# Fitting a minibinder to a sigma factor's helical surface

The chemical problem at this site is that oily and charged side chains lie close together. Aromatic rings and leucines share a helical surface with several arginines, so a binder has to cover nonpolar patches while leaving the nearby charges access to water or a partner. The target is an RNA polymerase sigma-70 factor of the ECF subfamily from Nonomuraea, and the binder is an 84-residue minibinder.

Target sequence: MPEDDERYAALYHRHYSTVLRYAARRVGRDAAPDVAARTFTDAFRRLGQVPGERRAERVWLLGIARGQVSNEWRGLRRRQALADRLAVWRAPPADQGLDGEIVTRLAFHEALARLAGKDREALRLFYWEGLSVEEAATVAGCRAGTMATRLSRARARLREHLRTLGFQEGS

Starting design: MSLLEILEKGIRRLERFIESQKRNGSLPLDFSEFEEIARELEELFDFFLGLFLSREPSDEEEDLILRFRNLADGFIDDYESRRR

Folding the sequences together gives this model.
């Protein structure tokens, strides 16, 4: 159907970068294009379910991408224990970093790695993906109240881990 | 320097960079240059978020870090759309 082809092309054009970034943050840059491709293949099969509102399109696609990321993680776990988050950008910003920036980023990523996966994902959905609590809950497949609790707990636990790693205010 | 001042400084730096890319009308960044910049933006965001989440943030501080992410994502999206 020509209308379906146009709808799909528009959906793809609007959201490909968002889905690619979502995937890259979770499975690394090398695997992200495959995850994105699988996400849009699944979206095409479900084109009749695409929400009518632009913001809801993004949430819907990220819900599909979550499933594809889970499938990719299952494969990665079987093949090797990757510090896959290491895909990895460790350079200081713009040749001249802020004092202690590299140490801060290392401690932050270590603290994130110590979180339970659901807590870490809540932070990612809210801060990196820019979703509201309700949108993040939709992507994660839980209720908004549950997501709000995860976010509150994730923030508190992250602070505890940062303190344990020697992260200090005003350094 | 307060966290708020650090965030505002980071945002102004990013805004100036984005404006320079638009104003110059120059050839698009090559892929290697783009990848380097995208990597730096992600690292800078992670740095700010780490500072931000190490304490209880004010609403203003949260708005600034989310603004930084939106600016960075917008830059990346604009580059990707021109490449295609």
């Amino acid at each position: 159907m020509p209308e379906d082809d146009e709808r799909y092309a528009a959906l793809y054009h609007r959201h490909y970068s968002t889905v690619l970034r979502y995937a890259a943050r979770r499975v690394g840059r090398d695997a992200a294009p495959d995850v994105a491709a699988r996400t849009f293949t699944d979206a095409f099969r479900r084109l009749g379910q695409v929400p009518g509102e632009r913001r809801a399109e993004r949430v819907w696609l990220l819900g599909i991408a979550r499933g594809q990321v889970s499938n990719e993680w299952r494969g990665l776990r079987r093949r090797q224990a990757l510090a896959d988050r290491l895909a990895v950008w460790r350079a200081p910003p713009a040749d001249q970093g802020l004092d202690g920036e590299i140490v801060t980023r290392l401690a932050f990523h270590e603290a994130l790695a110590r979180l339970a996966g659901k807590d870490r994902e809540a932070l990612r959905l809210f801060y990196w993906e820019g979703l509201s609590v309700e949108e993040a809950a939709t992507v994660a497949g839980c209720r908004a109240g549950t997501m709000a609790t995860r976010l509150s707990r994730a923030r508190a636990r992250l602070r505890e881990h940062l303190r344990t790693l020697g992260f200090q205010e005003g350094s | 320097m307060s966290l708020l001042e650090i965030l505002e400084k980071g945002i102004r730096r990013l805004e100036r960079f984005i404006e320079s890319q638009k104003r110059n009308g120059s050839l698009p960044l090559d892929f290697s240059e783009f990848e380097e910049i995208a990597r730096e933006l992600e690292e800078l965001f992670d740095f700010f978020l780490g500072l931000f989440l190490s304490r209880e943030p004010s609403d203003e501080e949260e708005d600034l870090i989310l603004r930084f992410r939106n600016l960075a994502d917008g830059f990346i999206d604009d580059y990707e759309s021109r490449r295609r």

All structures and outcomes here come from computation, and none has been measured. Each trial mutates the working design, meaning the best one so far, and is ranked against it.

## Around the target's Tyr127 and Trp128

The first trial puts valine in place of Leu66 and aspartate in place of Arg69, both on the binder's third helix. It ranks far worse. In the starting design, Leu66 rests against the target's Tyr127, while Arg69 hydrogen-bonds to that tyrosine's backbone and lies along the target's Trp128. Valine has less reach, and aspartate cannot donate that hydrogen bond. Either could matter, but the variant has no reliable bound structure to inspect, and both mutations are dropped.

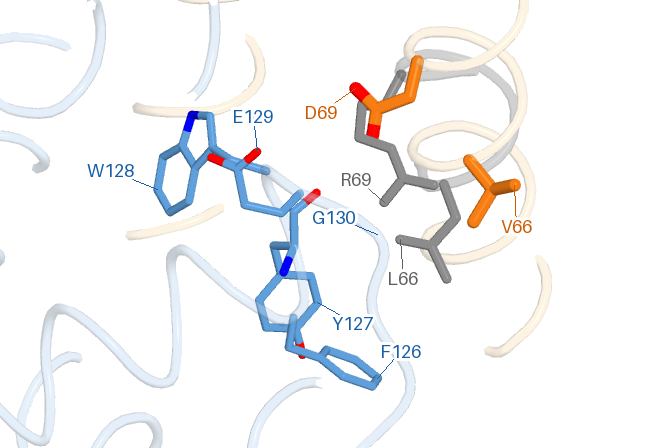
Valine in place of Leu66 and aspartate in place of Arg69, laid onto the earlier pose near target Tyr127 and Trp128, with old side chains gray, new ones orange and target residues blue. Here and below, any dashes link polar atoms that lie close in one sampled model; a bond that most other predictions lack is treated as absent in the text.

Next come lysine in place of Phe52 on the second helix and tyrosine in place of Glu62 on the third, and the pair ranks far worse. Glu62 touches the target's Phe126, hydrogen-bonds to its Tyr127 and forms a salt bridge with its Arg155. Neutral tyrosine cannot supply that charge pairing. Phe52 has no consistent target contact, though it may support the binder's own fold. The variant's placement is too uncertain to separate these explanations, and the starting design stays.

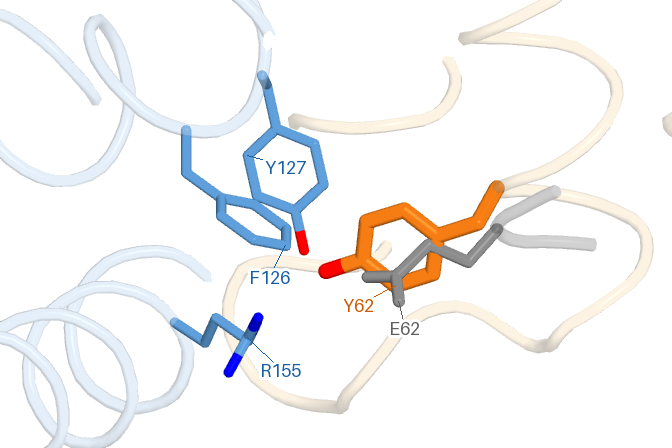
Tyrosine in place of Glu62, overlaid on the earlier pose beside target Phe126, Tyr127 and Arg155.

## Along the binder's second helix

With lysine in place of Phe47 and tryptophan in place of Ser54, the design ranks far worse. Phe47 covers the target's Glu101, Thr104 and Arg105, and Ser54 sits against the target's Phe167. No dependable complex emerges for the variant, which is set aside. Plausibly, lysine gives up a broad ring while bringing positive charge near an arginine, or tryptophan is too large for the serine's space.

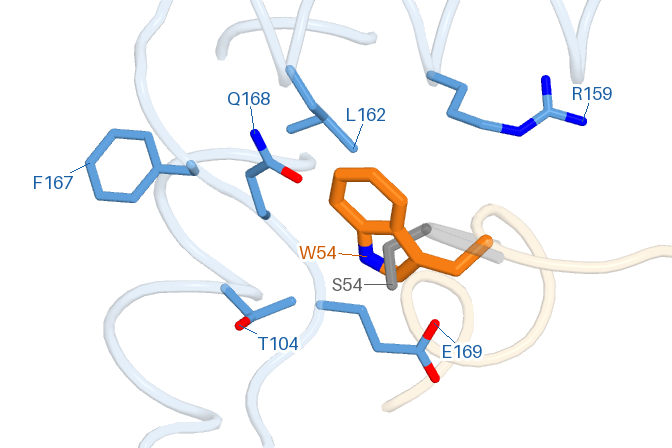
Tryptophan in place of Ser54, with target residues including Thr104, Leu162 and Phe167.

Putting lysine in place of Glu43 and serine in place of Asp46 also ranks far worse. Glu43 pairs with the target's Arg105, which lysine would be expected to repel. Asp46 lies against the target's Phe108 and hydrogen-bonds to its His109 and Trp128, an arrangement that the shorter serine would struggle to reproduce. Both readings are inferences, since the variant cannot be placed with confidence. Neither mutation is kept.

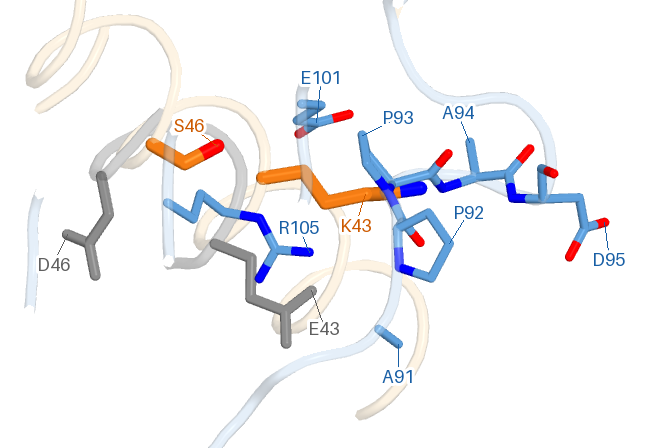
Lysine in place of Glu43 and serine in place of Asp46, laid onto the earlier pose, with target residues including Asp95, Glu101 and Arg105.

The following trial combines phenylalanine in place of Leu53, late in the second helix, with glutamine in place of Glu80 on the third. This ranks far better and becomes the working design. Leu53 contacts the target's Tyr127, Arg155 and Leu158, and Phe53 keeps these while reaching the target's Arg159. A flat ring probably suits this mix of aromatic surface, leucine and long arginine side chains. Gln80 meanwhile settles against the target's Ser17, which Glu80 only grazes, so neither mutation can take sole credit.

Some contacts disappear despite the gain: binder Glu35 with target Arg29, binder Leu51 with target Phe167, and binder Glu62 with target Phe126.

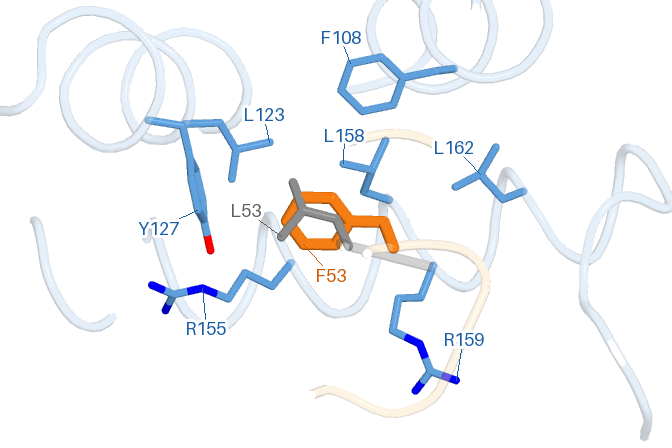
Phenylalanine in place of Leu53, among target Tyr127, Arg155, Leu158 and Arg159.

## The charged edges at target Arg21 and Glu101

Leucine in place of Asp73, on the third helix, ranks worse and is not retained. Asp73 forms a salt bridge with the target's Arg21, whereas leucine only brushes the target's Trp128, Glu129 and Gly130. Other contacts shift too: binder Glu42 picks up that arginine, Glu62 loses the target's Tyr127, and Arg69 moves from the target's Trp128 onto its Tyr127 and Gly130. The likely lesson is that a charge pair has been exchanged for a hydrophobic group with little to cover.

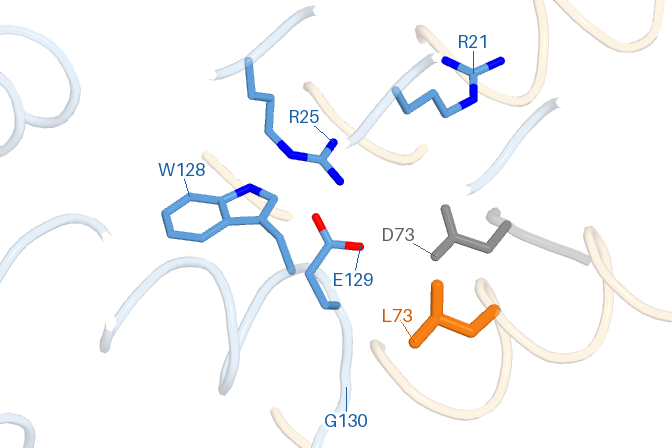
Leucine in place of Asp73, with target Arg21, Arg25, Trp128, Glu129 and Gly130.

Methionine in place of Phe47 together with glycine in place of Asp73 ranks far worse, leaving the working design unchanged. There, Phe47 lies over the target's Glu101 and Thr104, and Asp73 pairs with the target's Arg21. The variant yields no trustworthy bound arrangement. Methionine is more flexible than a ring, while glycine removes the charge and tends to destabilize helices, so both could contribute.

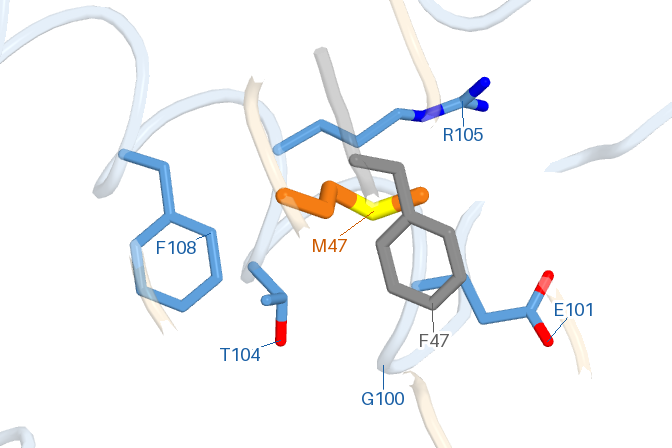
Methionine in place of Phe47, near target Glu101, Thr104 and Arg105.

Tyrosine in place of Glu42 and arginine in place of Leu44, both on the second helix, give a design that ranks about the same. Position 42 trades a salt bridge with the target's Arg25 for contact with its Arg21. Position 44, previously without a steady partner, gains a salt bridge to the target's Glu101. The changes may cancel, or these positions may matter little. Neither is carried forward.

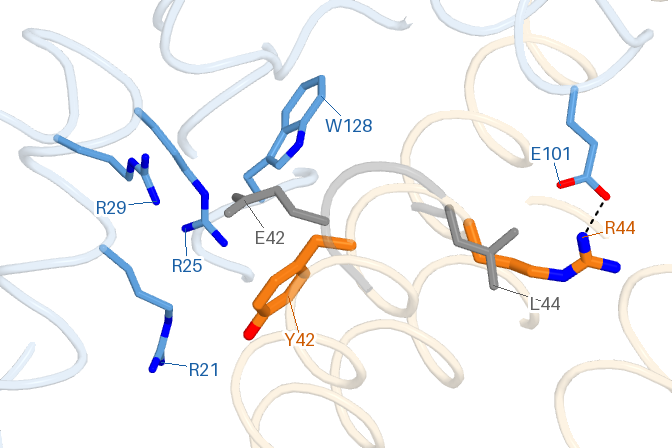
Tyrosine in place of Glu42 and arginine in place of Leu44, with target Arg21, Arg25 and Glu101.

## From target Phe108 and Thr104 out to His13

Phenylalanine in place of Leu49, on the second helix, ranks far worse. Leucine nestles against the target's Phe108, Tyr127 and Trp128. The ring keeps those neighbors and adds the target's Leu158, but binder Leu51 loses touch with the target's Thr104. Extra bulk in an already filled space may push the helix out of position, although the contacts alone hardly explain so large a drop. Leu49 stays.

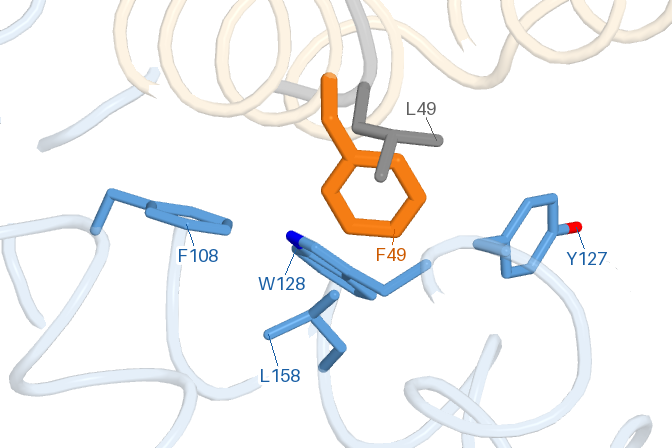
Phenylalanine in place of Leu49, among target Phe108, Tyr127, Trp128 and Leu158.

On the same helix, tyrosine in place of Phe47 with lysine in place of Leu51 ranks far worse, and the pair is discarded. Tyr47 keeps the target's Glu101 and Thr104 and adds its Arg105. Lys51 retains leucine's contact with the target's Thr104, reaches its Phe167 and hydrogen-bonds to the backbone of its Ser171. These added contacts do not account for the result. One possibility is the cost of drawing lysine's charge out of water beside a nonpolar surface.

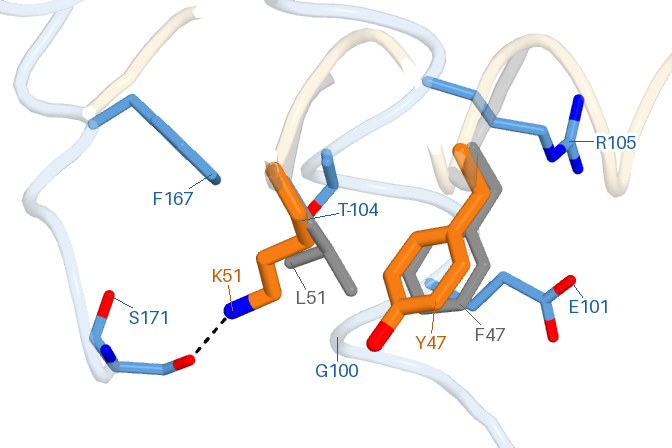
Tyrosine in place of Phe47 and lysine in place of Leu51, with target Glu101, Thr104, Arg105, Phe167 and Ser171.

A variant with histidine in place of Leu51 and glutamate in place of Arg55 ranks far worse as well. Leu51 touches the target's Thr104. Arg55, in the loop after the second helix, makes a backbone hydrogen bond to the target's Arg159 and a salt bridge with its Glu169. Glutamate would turn that attraction into repulsion, and histidine is more polar than leucine. Without a credible model of the complex the cause remains open, and the working design stands.

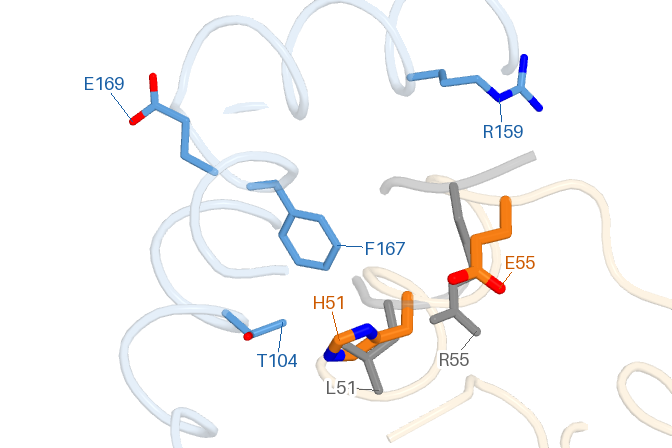
Histidine in place of Leu51 and glutamate in place of Arg55, with target Thr104, Arg159, Phe167 and Glu169.

Tyrosine in place of Phe47 is then paired with leucine in place of Arg84, at the binder's C terminus. The design ranks better, and both mutations are adopted. Tyr47 again adds the target's Arg105 to its Glu101 and Thor104, and a ring with a polar tip plausibly suits that charged setting. Arg84 hydrogen-bonds to the backbone of the target's His13, whereas Leu84 rests against that residue. Either mutation could supply the gain, but tyrosine is evidently acceptable here, which points to Lys51 as the earlier problem.

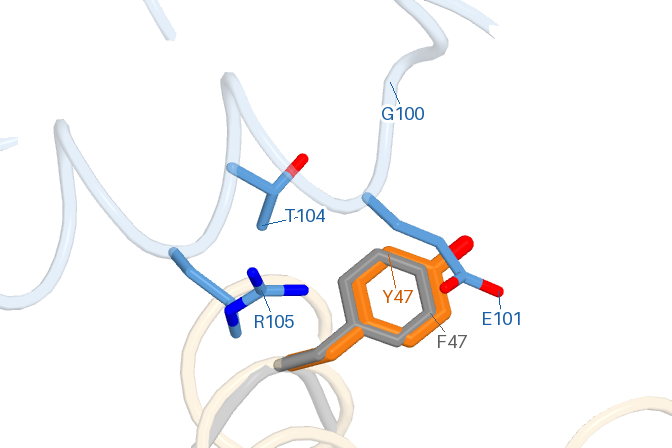
Tyrosine in place of Phe47, beside target Gly100, Glu101, Thr104 and Arg105.

Arginine in place of Leu51, tested alone, ranks far worse. It keeps the target's Thr104 and adds its Phe167, but binder Phe53, Arg55 and Pro57 all lose their hold on the target's Arg159. A long, charged side chain here seems to disturb the end of the helix and the following loop. Leucine remains, and a preference for a nonpolar residue would also fit the lysine and histidine variants.

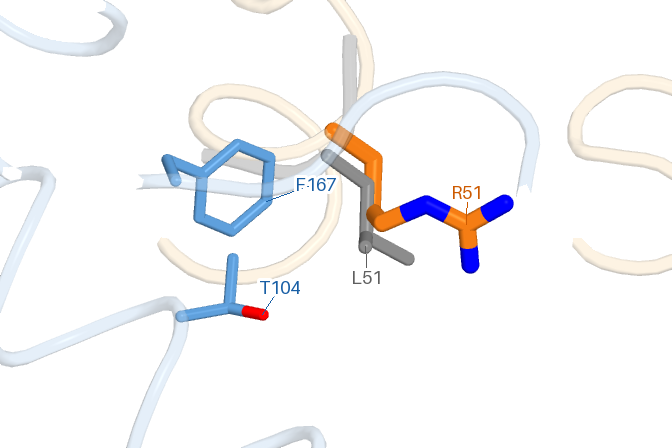
Arginine in place of Leu51, next to target Thr104 and Phe167.

## The patches at target Leu158 and Tyr16

With aspartate in place of Phe53, the design ranks far worse, so phenylalanine stays. The ring spans the target's Tyr127, Arg155, Leu158 and Arg159, and without it the prediction finds no convincing way to seat the binder. Nearby arginines might seem to invite an acid, but this patch appears to need nonpolar bulk more than a countercharge.

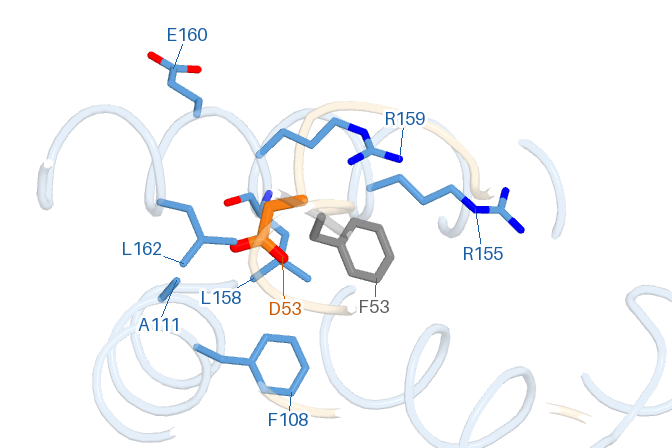
Aspartate in place of Phe53, laid onto the earlier pose near target Arg155, Leu158 and Arg159.

On the third helix, tyrosine in place of Gln80 ranks better and enters the working design. Gln80 touches and hydrogen-bonds to the target's Ser17. Tyrosine gives up the hydrogen bond but spreads across the target's Tyr16, Ser17 and Leu20. Elsewhere, binder Ile76 gains contact with the target's Arg21, and Leu66 loses the target's Phe126. The gain belongs to this single mutation, probably because covering more nonpolar surface outweighs the lost bond.

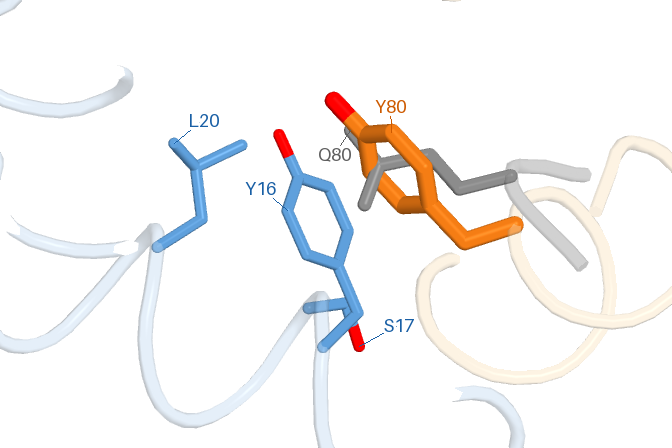
Tyrosine in place of Gln80, beside target Tyr16, Ser17 and Leu20.

Back on the second helix, leucine in place of Phe45 and valine in place of Phe53 together rank far worse. Phe45 meets the target's Tyr127 and Trp128, while Phe53 fills the patch around the target's Leu158. The variant has no well-defined position on the target and is dropped. Both replacements are hydrophobic, which suggests that size or shape also matters at one or both sites.

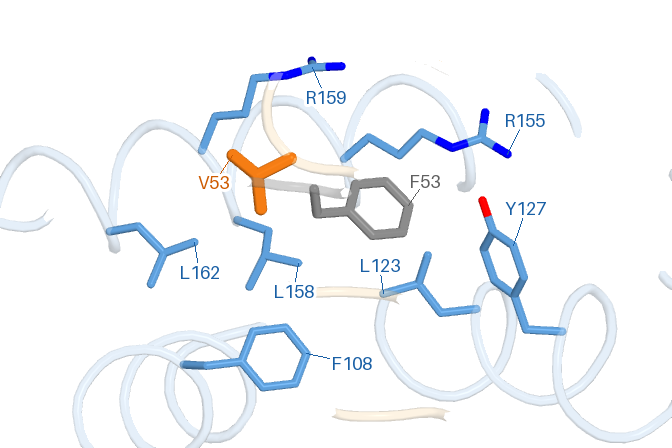
Valine in place of Phe53, among target Tyr127, Arg155, Leu158 and Arg159.

Asparagine in place of Phe53 with lysine in place of Ser54 ranks far worse and is not kept. Asparagine offers little to replace the ring against the target's Tyr127 and Leu158, and lysine introduces a long, charged chain where serine touches the target's Phe167. The bound structure is again unresolved. The aspartate trial suggests that losing the ring could be enough, so the effect of Lys54 is unknown.

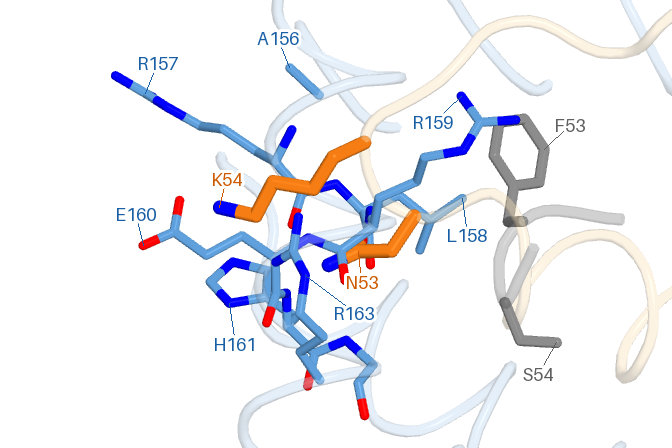
Asparagine in place of Phe53 and lysine in place of Ser54, overlaid on the earlier pose with target residues Ala156 through Arg163.

## The interface as a whole

The best design overall carries Tyr47, Phe53, Tyr80 and Leu84. It ranks far better than the start, and its interface is predicted with confidence.

Final design: MSLLEILEKGIRRLERFIESQKRNGSLPLDFSEFEEIARELEELFDYFLGLFFSREPSDEEEDLILRFRNLADGFIDDYYSRRL

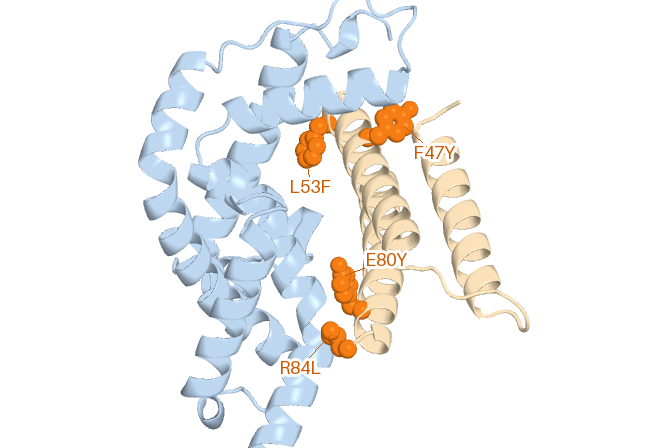
The final complex, with the target pale blue, the binder pale orange and the side chains that differ from the start as orange spheres.

The predictions favor a closely fitted nonpolar center on the binder's second helix. That means a ring at position 53 against the target's Tyr127, Leu158 and neighboring arginines, with leucines at 49 and 51. Rings at 45 and 47 and a small residue at 54 belong to the same surface, though these positions are never tested alone. Toward the C terminus, tyrosine at 80 is favored over glutamine, and Leu84 is modelled against the target's Tyr12, His13 and Tyr16.

Around that center, the predictions favor complementary polar groups. The clearest case is binder Asp73 opposite the target's Arg21. Paired mutations also suggest keeping Glu43 near the target's Arg105, Asp46 at its His109 and Trp128, Arg55 at its Arg159, Glu62 at its Arg155, and Arg69, with the nonpolar Leu66, at its Tyr127.

The changes to avoid, on these predictions, are small or polar residues at 53, positive charge at 51, a bulky ring at 49 and loss of the acid at 73. Added contacts alone are a poor guide, since variants at 49 and 51 reach more target residues and still rank far worse.